# Designing a minibinder for a bacterial DUF520 family protein

Target, a bacterial DUF520 family protein: MQGLDQSMAKQIAADIRANAPKAKPQIQGDLVRVTSASKDELQKVISLLRESDYDTPLQFVNYR

Starting binder: NNEEEAENRPVTVEMPLSFMNRAMKYMEAAGKDKKKIRAMINKIEEEGEEIMEEQIAGEKNEVIKRRARMLFKVTLLLLILYLLKQLQ

Backbone model:
């Protein structure tokens, strides 16, 4: 699974960097770590993802 | 005060590769059946929430907990969107 695991993790890290530039994703061992100091950026990213996911069966739930 | 420190403190979340692989297998099992795709997305979200809540269980600051939940949710949404693209 090493090649597939790395490819998926790398793509998720790239997607985080593209959508949340102030977030810092790192692949460390057997996990993806994401660090961010910005609350405002995350709220904007969630809003944009809900808009871009308009036609999929995915349902977004406001965080409780 | 504590709220200002909580807003400035970096927040870190972790998503295990084993969970990401498991989510991929759930979506592969669903195939192109929309009902099964929805069920597997719900399952991925449930399991992801359990992982996230365990990571923050020791944190007492509700601002930091809320920020961690947001960061994990972004990561989880991007995982689900990636997997949906793979299904077509």
């Amino acid at each position: 699974m090493q090649g597939l695991d790395q490819s998926m993790a790398k793509q998720i890290a790239a997607d985080i960097r593209a959508n949340a530039p102030k977030a810092k994703p790192q692949i460390q061992g057997d996990l993806v770590r994401v660090t961010s100091a910005s609350k405002d950026e995350l709220q904007k990213v969630i809003s944009l993802l809900r808009e871009s996911d308009y036609d999929t069966p995915l349902q977004f739930v406001n965080y409780r | 005060n504590n709220e200002e420190e909580a807003e400035n403190r970096p927040v870190t979340v972790e998503m295990p590769l084993s969970f990401m692989n498991r989510a991929m297998k759930y979506m592969e099992a669903a195939g192109k059946d929309k009902k099964k795709i929805r069920a597997m997305i719900n399952k991925i979200e449930e399991e992801g929430e359990e992982i996230m809540e365990e990571q923050i269980a020791g944190e007492k600051n509700e601002v930091i907990k809320r920020r961690a939940r947001m960061l994990f949710k972004v990561t989880l949404l991007l995982l689900i969107l990636y997997l949906l693209k793979q299904l077509q």

All structures and binding changes described here are computed predictions, not experimental observations.

## Round 1: Arg66Glu

Replacing Arg66 with glutamate in the binder's fourth helix makes predicted binding stronger. Arg66 sits near target Lys39, another positive charge, whereas Glu66 has no lasting target contact. Binder Met70 also gains contacts with target Lys39 and Gln43, and binder Lys73 with target Ile46. Relieving the repulsion probably lets the helix settle against the target. This variant becomes the parent sequence.

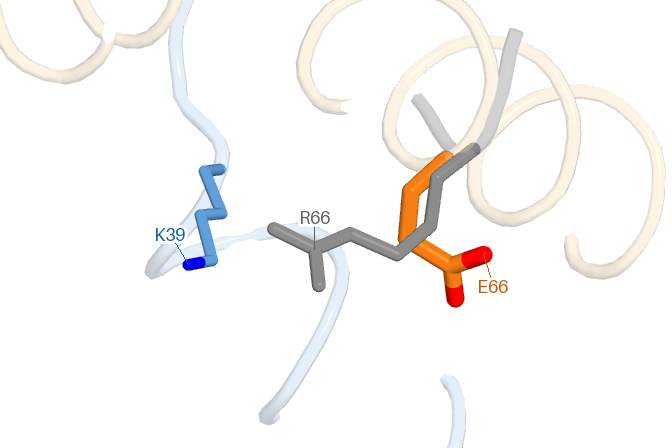
Arg66Glu beside target Lys39, with the old side chain gray, the new one orange and the target blue. These views use one predicted model apiece and draw its polar contacts as dashes; a bond that most other predictions lack is treated as absent in the text.

## Round 2: Arg9Ile and Arg67Pro

With Arg9Ile in a loop and Arg67Pro in helix 4, the design ranks about level with its parent. Either residue at position 9 only grazes target Ser36 and Ala37. Pro67 keeps contact with target Lys39 but loses arginine's contact with Ala37 and its hydrogen bond to the Ser36 backbone. A new salt bridge from binder Glu66 to target Lys39 may compensate. Neither replacement is kept.

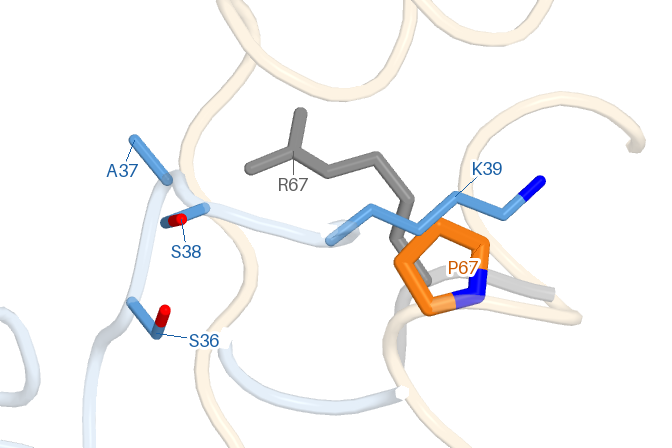
Arg67Pro with target Ser36, Ala37, Ser38 and Lys39.

## Round 3: Lys32Ser

The loop replacement Lys32Ser leaves predicted binding essentially unchanged. Lysine only brushes target Val61 and Asn62, and the shorter serine has no regular partner, suggesting that these contacts contribute little. The parent sequence stays.

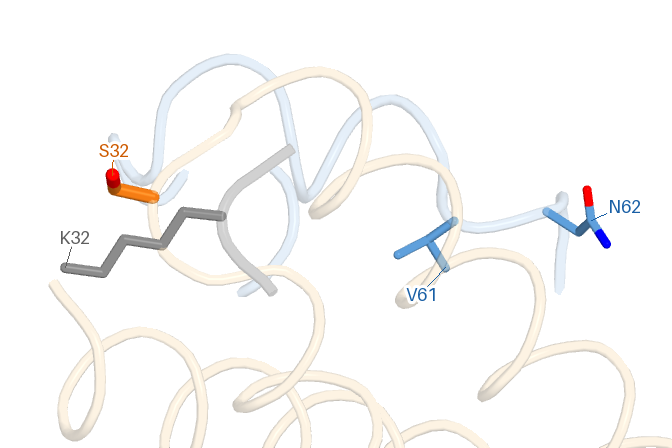
Lys32Ser near target Val61 and Asn62.

## Round 4: Pro16Arg and Asp33Glu

Combining Pro16Arg in the binder's strand with Asp33Glu in a loop gives a design that greatly underperforms in silico. In the parent, Pro16 rests against target Leu31, while Asp33 has no persistent contact. The variant cannot be placed reliably, so its contacts are unknown. Losing proline's rigid, nonpolar ring may disturb the strand, but the two replacements are not tested separately. Both are dropped.

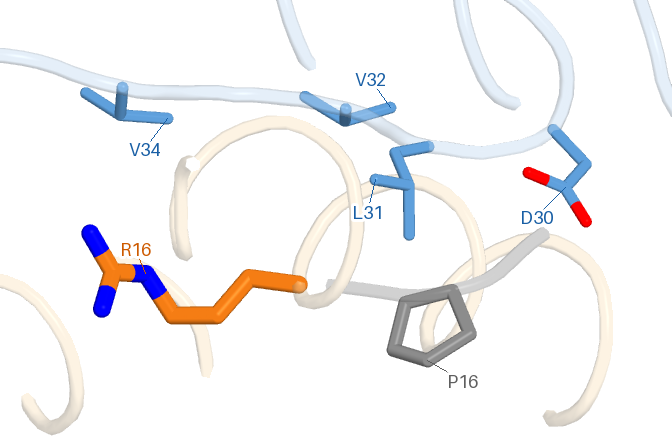
Pro16Arg, with the variant overlaid on the parent's pose, beside target Asp30, Leu31, Val32 and Val34.

## Round 5: Ile37Thr and Glu45Asp

Ile37Thr and Glu45Asp, both in helix 3, make little difference to the ranking. Thr37 loses isoleucine's packing against target Val61, and the shorter Asp45 loses the hydrogen bond to target Tyr54. Other contacts rearrange, with binder Arg38, Leu77 and Leu81 meeting target Phe60, Val61 and Leu58, respectively. This edge of the interface seems able to trade partners. The parent is retained.

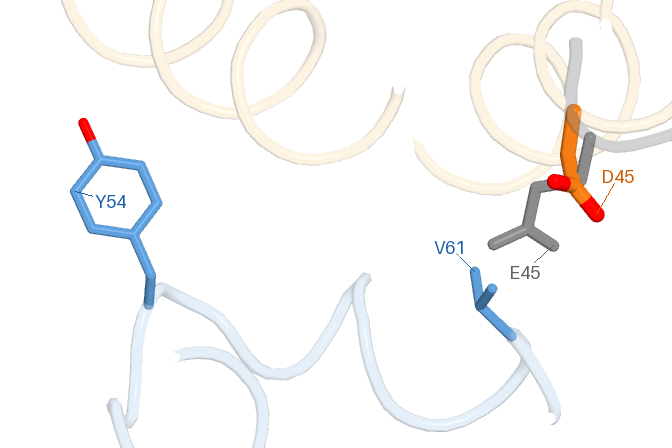
Glu45Asp with target Tyr54 and Val61.

## Round 6: Glu7Lys and Lys73Arg

When Glu7Lys in helix 1 accompanies Lys73Arg in helix 4, predicted binding is much weaker. The parent's Glu7 forms a salt bridge with target Lys39, and its Lys73 lies against target Ile46, near the positive Arg50. The variant's placement is too uncertain to assign contacts. Charge reversal near Lys39 could be costly, as could a bulkier cation near Arg50. Neither replacement carries forward.

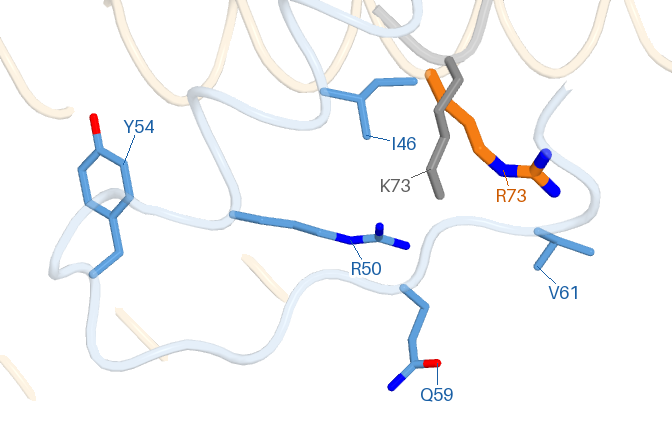
Lys73Arg with target Ile46, Arg50, Tyr54, Gln59 and Val61.

## Round 7: Met70Arg and Leu78Gly

The helix 4 pair Met70Arg and Leu78Gly ranks far lower than the parent. Met70 nestles among target Lys39, Leu42, Gln43 and Ile46, whereas Arg70 only skims Lys39 and Leu42. Leu78 covers target Asp15, Ile16 and Leu49, whereas Gly78 just grazes Ile12.

Either replacement could be responsible. Arginine brings charge to a largely nonpolar patch beside a lysine, and glycine removes a hydrophobic side chain while tending to destabilize helices. Both are discarded.

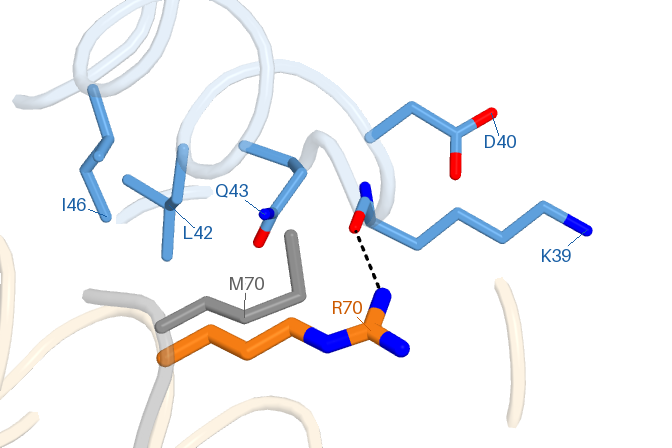
Met70Arg among target Lys39, Asp40, Leu42, Gln43 and Ile46.

## Round 8: Met24Gln and Leu81Lys

With Met24Gln in helix 2 and Leu81Lys in helix 4, the design outperforms its parent in silico. Gln24 keeps methionine's contact with target Met8 but loses Leu4. Lys81 gives up leucine's packing against target Asp53 and Pro57 and only brushes Leu49.

These lost contacts do not explain the gain. Polar side chains may suit partly exposed positions, but neither replacement can be credited alone. Both join Glu66 in the new parent sequence.

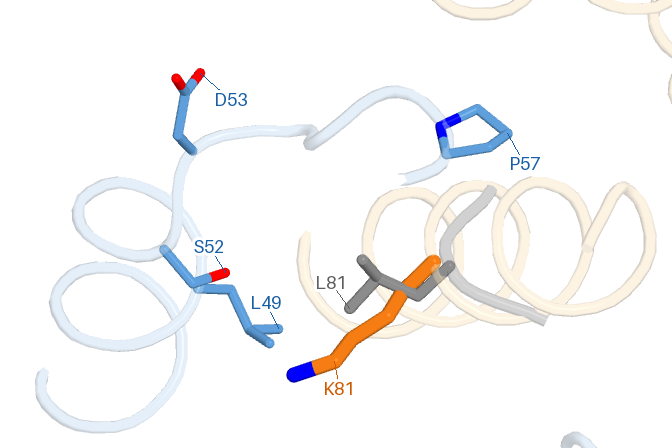
Leu81Lys with target Leu49, Ser52, Asp53 and Pro57.

## Round 9: Glu28Gln

Predicted binding holds steady after Glu28Gln in helix 2. Neither side chain engages the target consistently, so the charge here appears unimportant. The parent keeps Glu28.

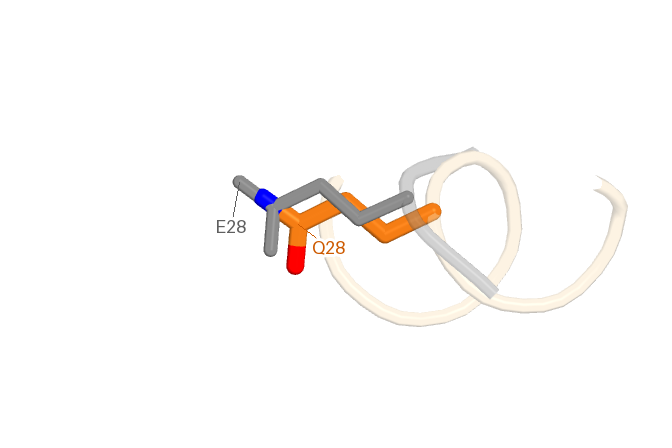
Glu28Gln, with no target residue close enough to draw.

## Round 10: Glu7Ala

Glu7Ala in helix 1 performs on a par with the parent in silico. In this parent, Glu7 only grazes target Ala37 and Lys39, without the earlier salt bridge, and alanine keeps the light touch on Ala37. The acidic group seems dispensable, though reversing its charge is a different matter. The replacement is not adopted.

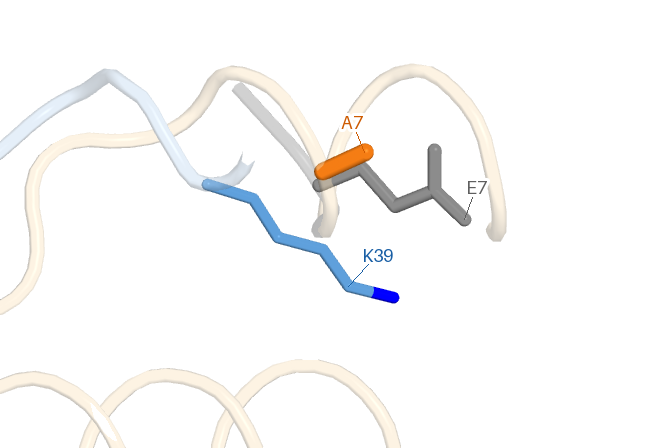
Glu7Ala near target Lys39.

## Round 11: Arg9Ala and Glu28Gln

Pairing Arg9Ala in the loop with Glu28Gln in helix 2 leaves the ranking about the same. Alanine brushes target Ser36 and Ala37 as arginine does, and position 28 still lacks a partner. Together with round 2, this suggests that the target asks little of binder position 9. The parent stands.

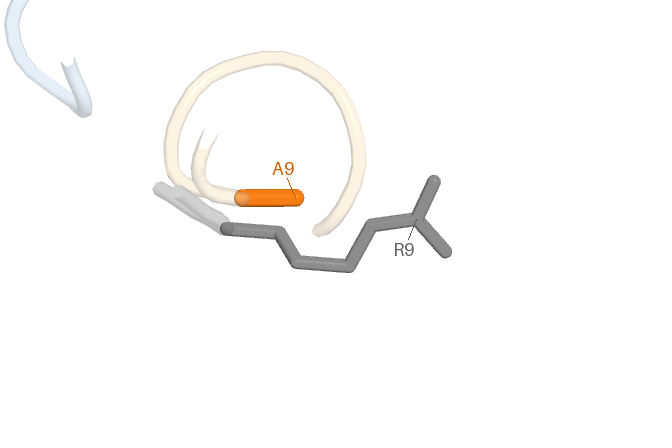
Arg9Ala, with no target residue within drawing range.

## Round 12: Arg38Tyr

Arg38Tyr in helix 3 has no clear effect on predicted binding. Arginine has no stable target contact, while the tyrosine ring lies against target Leu58, and binder Leu84 gains contact with target Pro57. Extra packing at this edge apparently adds little, and Arg38 remains.

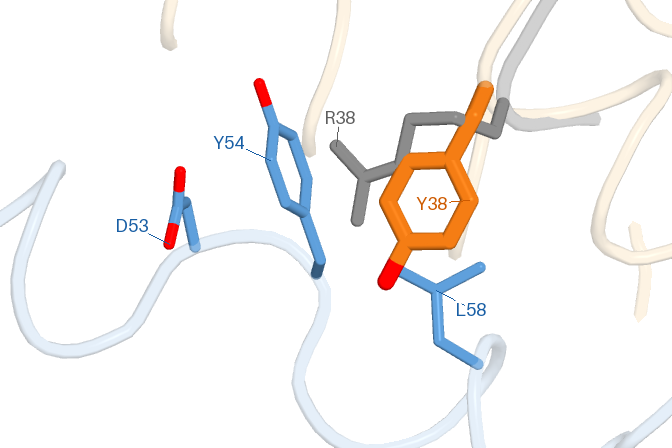
Arg38Tyr with target Asp53, Tyr54 and Leu58.

## Round 13: Val13Ser and Met70Thr

A design carrying Val13Ser in the strand and Met70Thr in helix 4 ranks lower. Ser13 preserves the backbone hydrogen bond to target Val34, but Thr70 reaches only target Leu42, losing Lys39, Gln43 and Ile46. Binder Arg67 also loses its hydrogen bond to target Ser36.

Reduced packing at position 70 would fit both this result and round 7, although serine's lower preference for strands may contribute. The parent is unchanged.

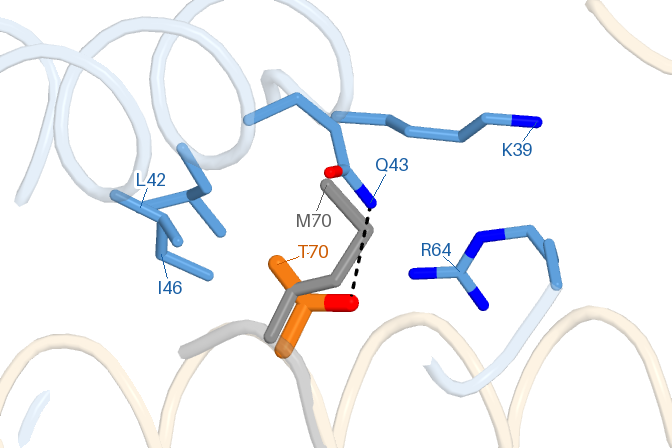
Met70Thr with target Lys39, Leu42, Gln43, Ile46 and Arg64.

## Round 14: Met15Trp and Thr75Trp

Met15Trp in the strand and Thr75Trp in helix 4 together make predicted binding far weaker. Trp15 retains the backbone hydrogen bond to target Val32, and Trp75 presses against target Ile12 and Ile16, which threonine only skims. However, binder Met20 loses target Val32, and binder Met70 and Lys73 lose target Ile46.

The large rings may wedge the central surfaces apart, despite new contacts with target Phe60, Val61 and Tyr63. Neither tryptophan is kept.

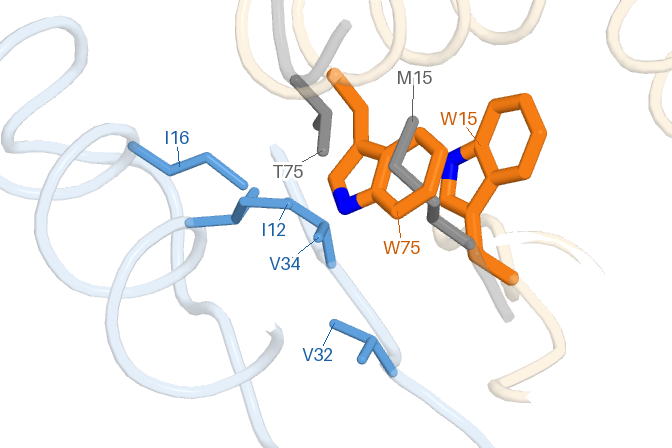
Thr75Trp and Met15Trp with target Ile12, Ile16, Val32 and Val34.

## Round 15: Glu7Thr

The helix 1 replacement Glu7Thr ranks alongside the parent. Glutamate's faint contacts with target Ala37 and Lys39 disappear, supporting the inference from alanine that they matter little. The parent keeps Glu7.

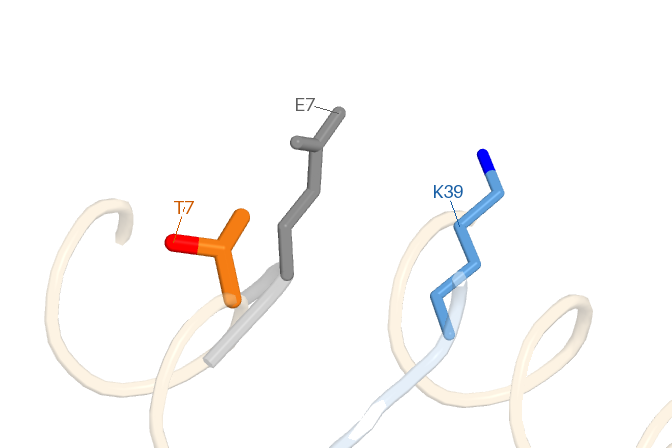
Glu7Thr near target Lys39.

## Round 16: Asn8Lys

With Asn8Lys in helix 1, predicted binding is about the same. Both side chains only just reach target Ala37. Binder Arg67 gains contact with target Lys39, and binder Lys73 no longer sits close to target Arg50, but these shifts bring no evident benefit. The replacement is set aside.

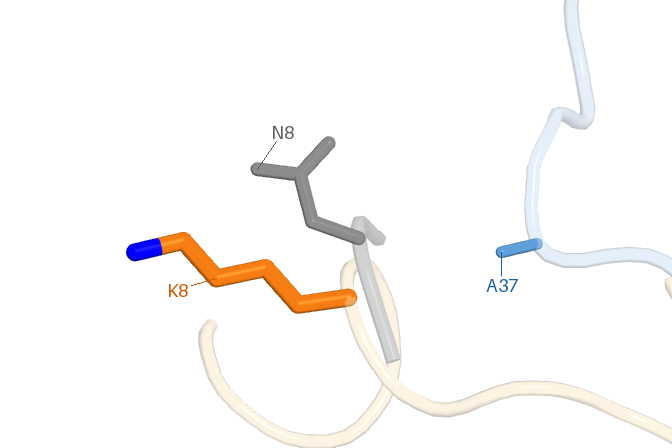
Asn8Lys beside target Ala37.

## Round 17: Leu17Met

Leu17Met in helix 2 roughly matches the parent in silico. Methionine loses leucine's contacts with target Leu4 and Leu31, but still meets Ala9 and Asp30 and keeps the backbone hydrogen bond to Asp30. Those preserved interactions may be sufficient. Leu17 stays.

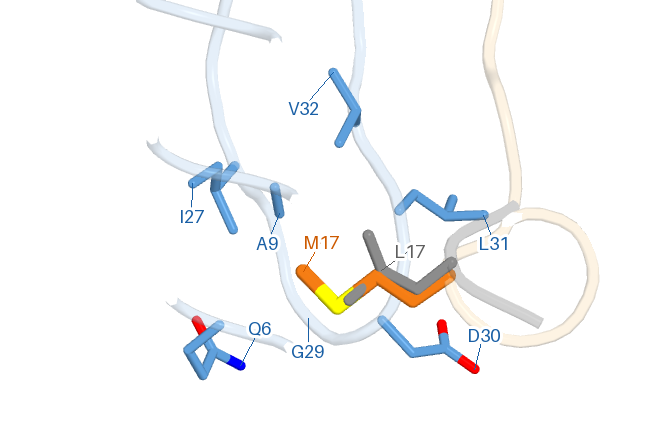
Leu17Met with nearby target residues, including Ala9, Asp30, Leu31 and Val32.

## What this target wants from a binder

The best design comes from round 8. It carries Met24Gln, Arg66Glu and Leu81Lys, and its predicted binding is stronger than that of the starting binder.

Final sequence: NNEEEAENRPVTVEMPLSFMNRAQKYMEAAGKDKKKIRAMINKIEEEGEEIMEEQIAGEKNEVIKERARMLFKVTLLLLIKYLLKQLQ

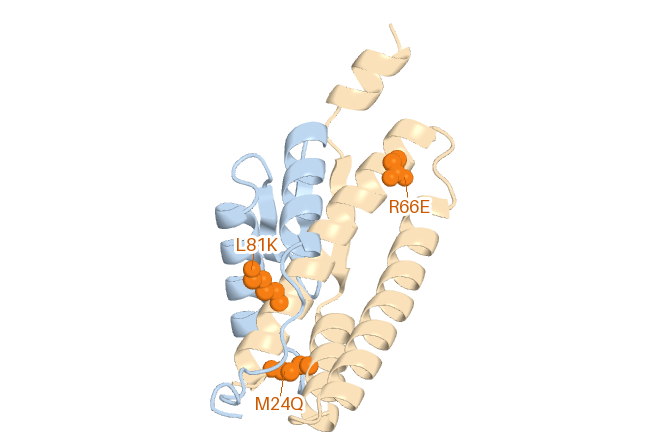
The final complex, with the target pale blue, the binder pale orange and side chains that differ from the start as orange spheres.

The predictions favor a binder that pairs a strand with the target's strand and covers the adjoining nonpolar surface. In the confidently modelled final interface, binder Val11, Val13, Met15 and Leu17 form backbone hydrogen bonds with target Ser36, Val34, Val32 and Asp30, respectively. Binder Thr12 and Arg67 add hydrogen bonds to target Thr35 and Ser36.

Medium-sized hydrophobic side chains appear to suit the center. Binder Met70, Leu71 and Val74 gather around target Leu42, binder Leu78 meets target Ile16 and Leu49, and binder Met20 and Leu79 join the aromatic Tyr82 against target Ile12. Of these, only Met70 and Leu78 are varied, always in paired replacements, so the case for the others rests on modelled contacts.

The predictions also favor glutamate over arginine at binder position 66, near target Lys39, and the polar combination of Gln24 and Lys81. They disfavor the pairs that shorten or charge Met70, strip away Leu78, put tryptophans at positions 15 and 75, or combine Pro16Arg with Asp33Glu or Glu7Lys with Lys73Arg. Added peripheral contacts bring little predicted benefit, so the priorities are to preserve the strand pairing and central packing and to avoid extra positive charge near target Lys39.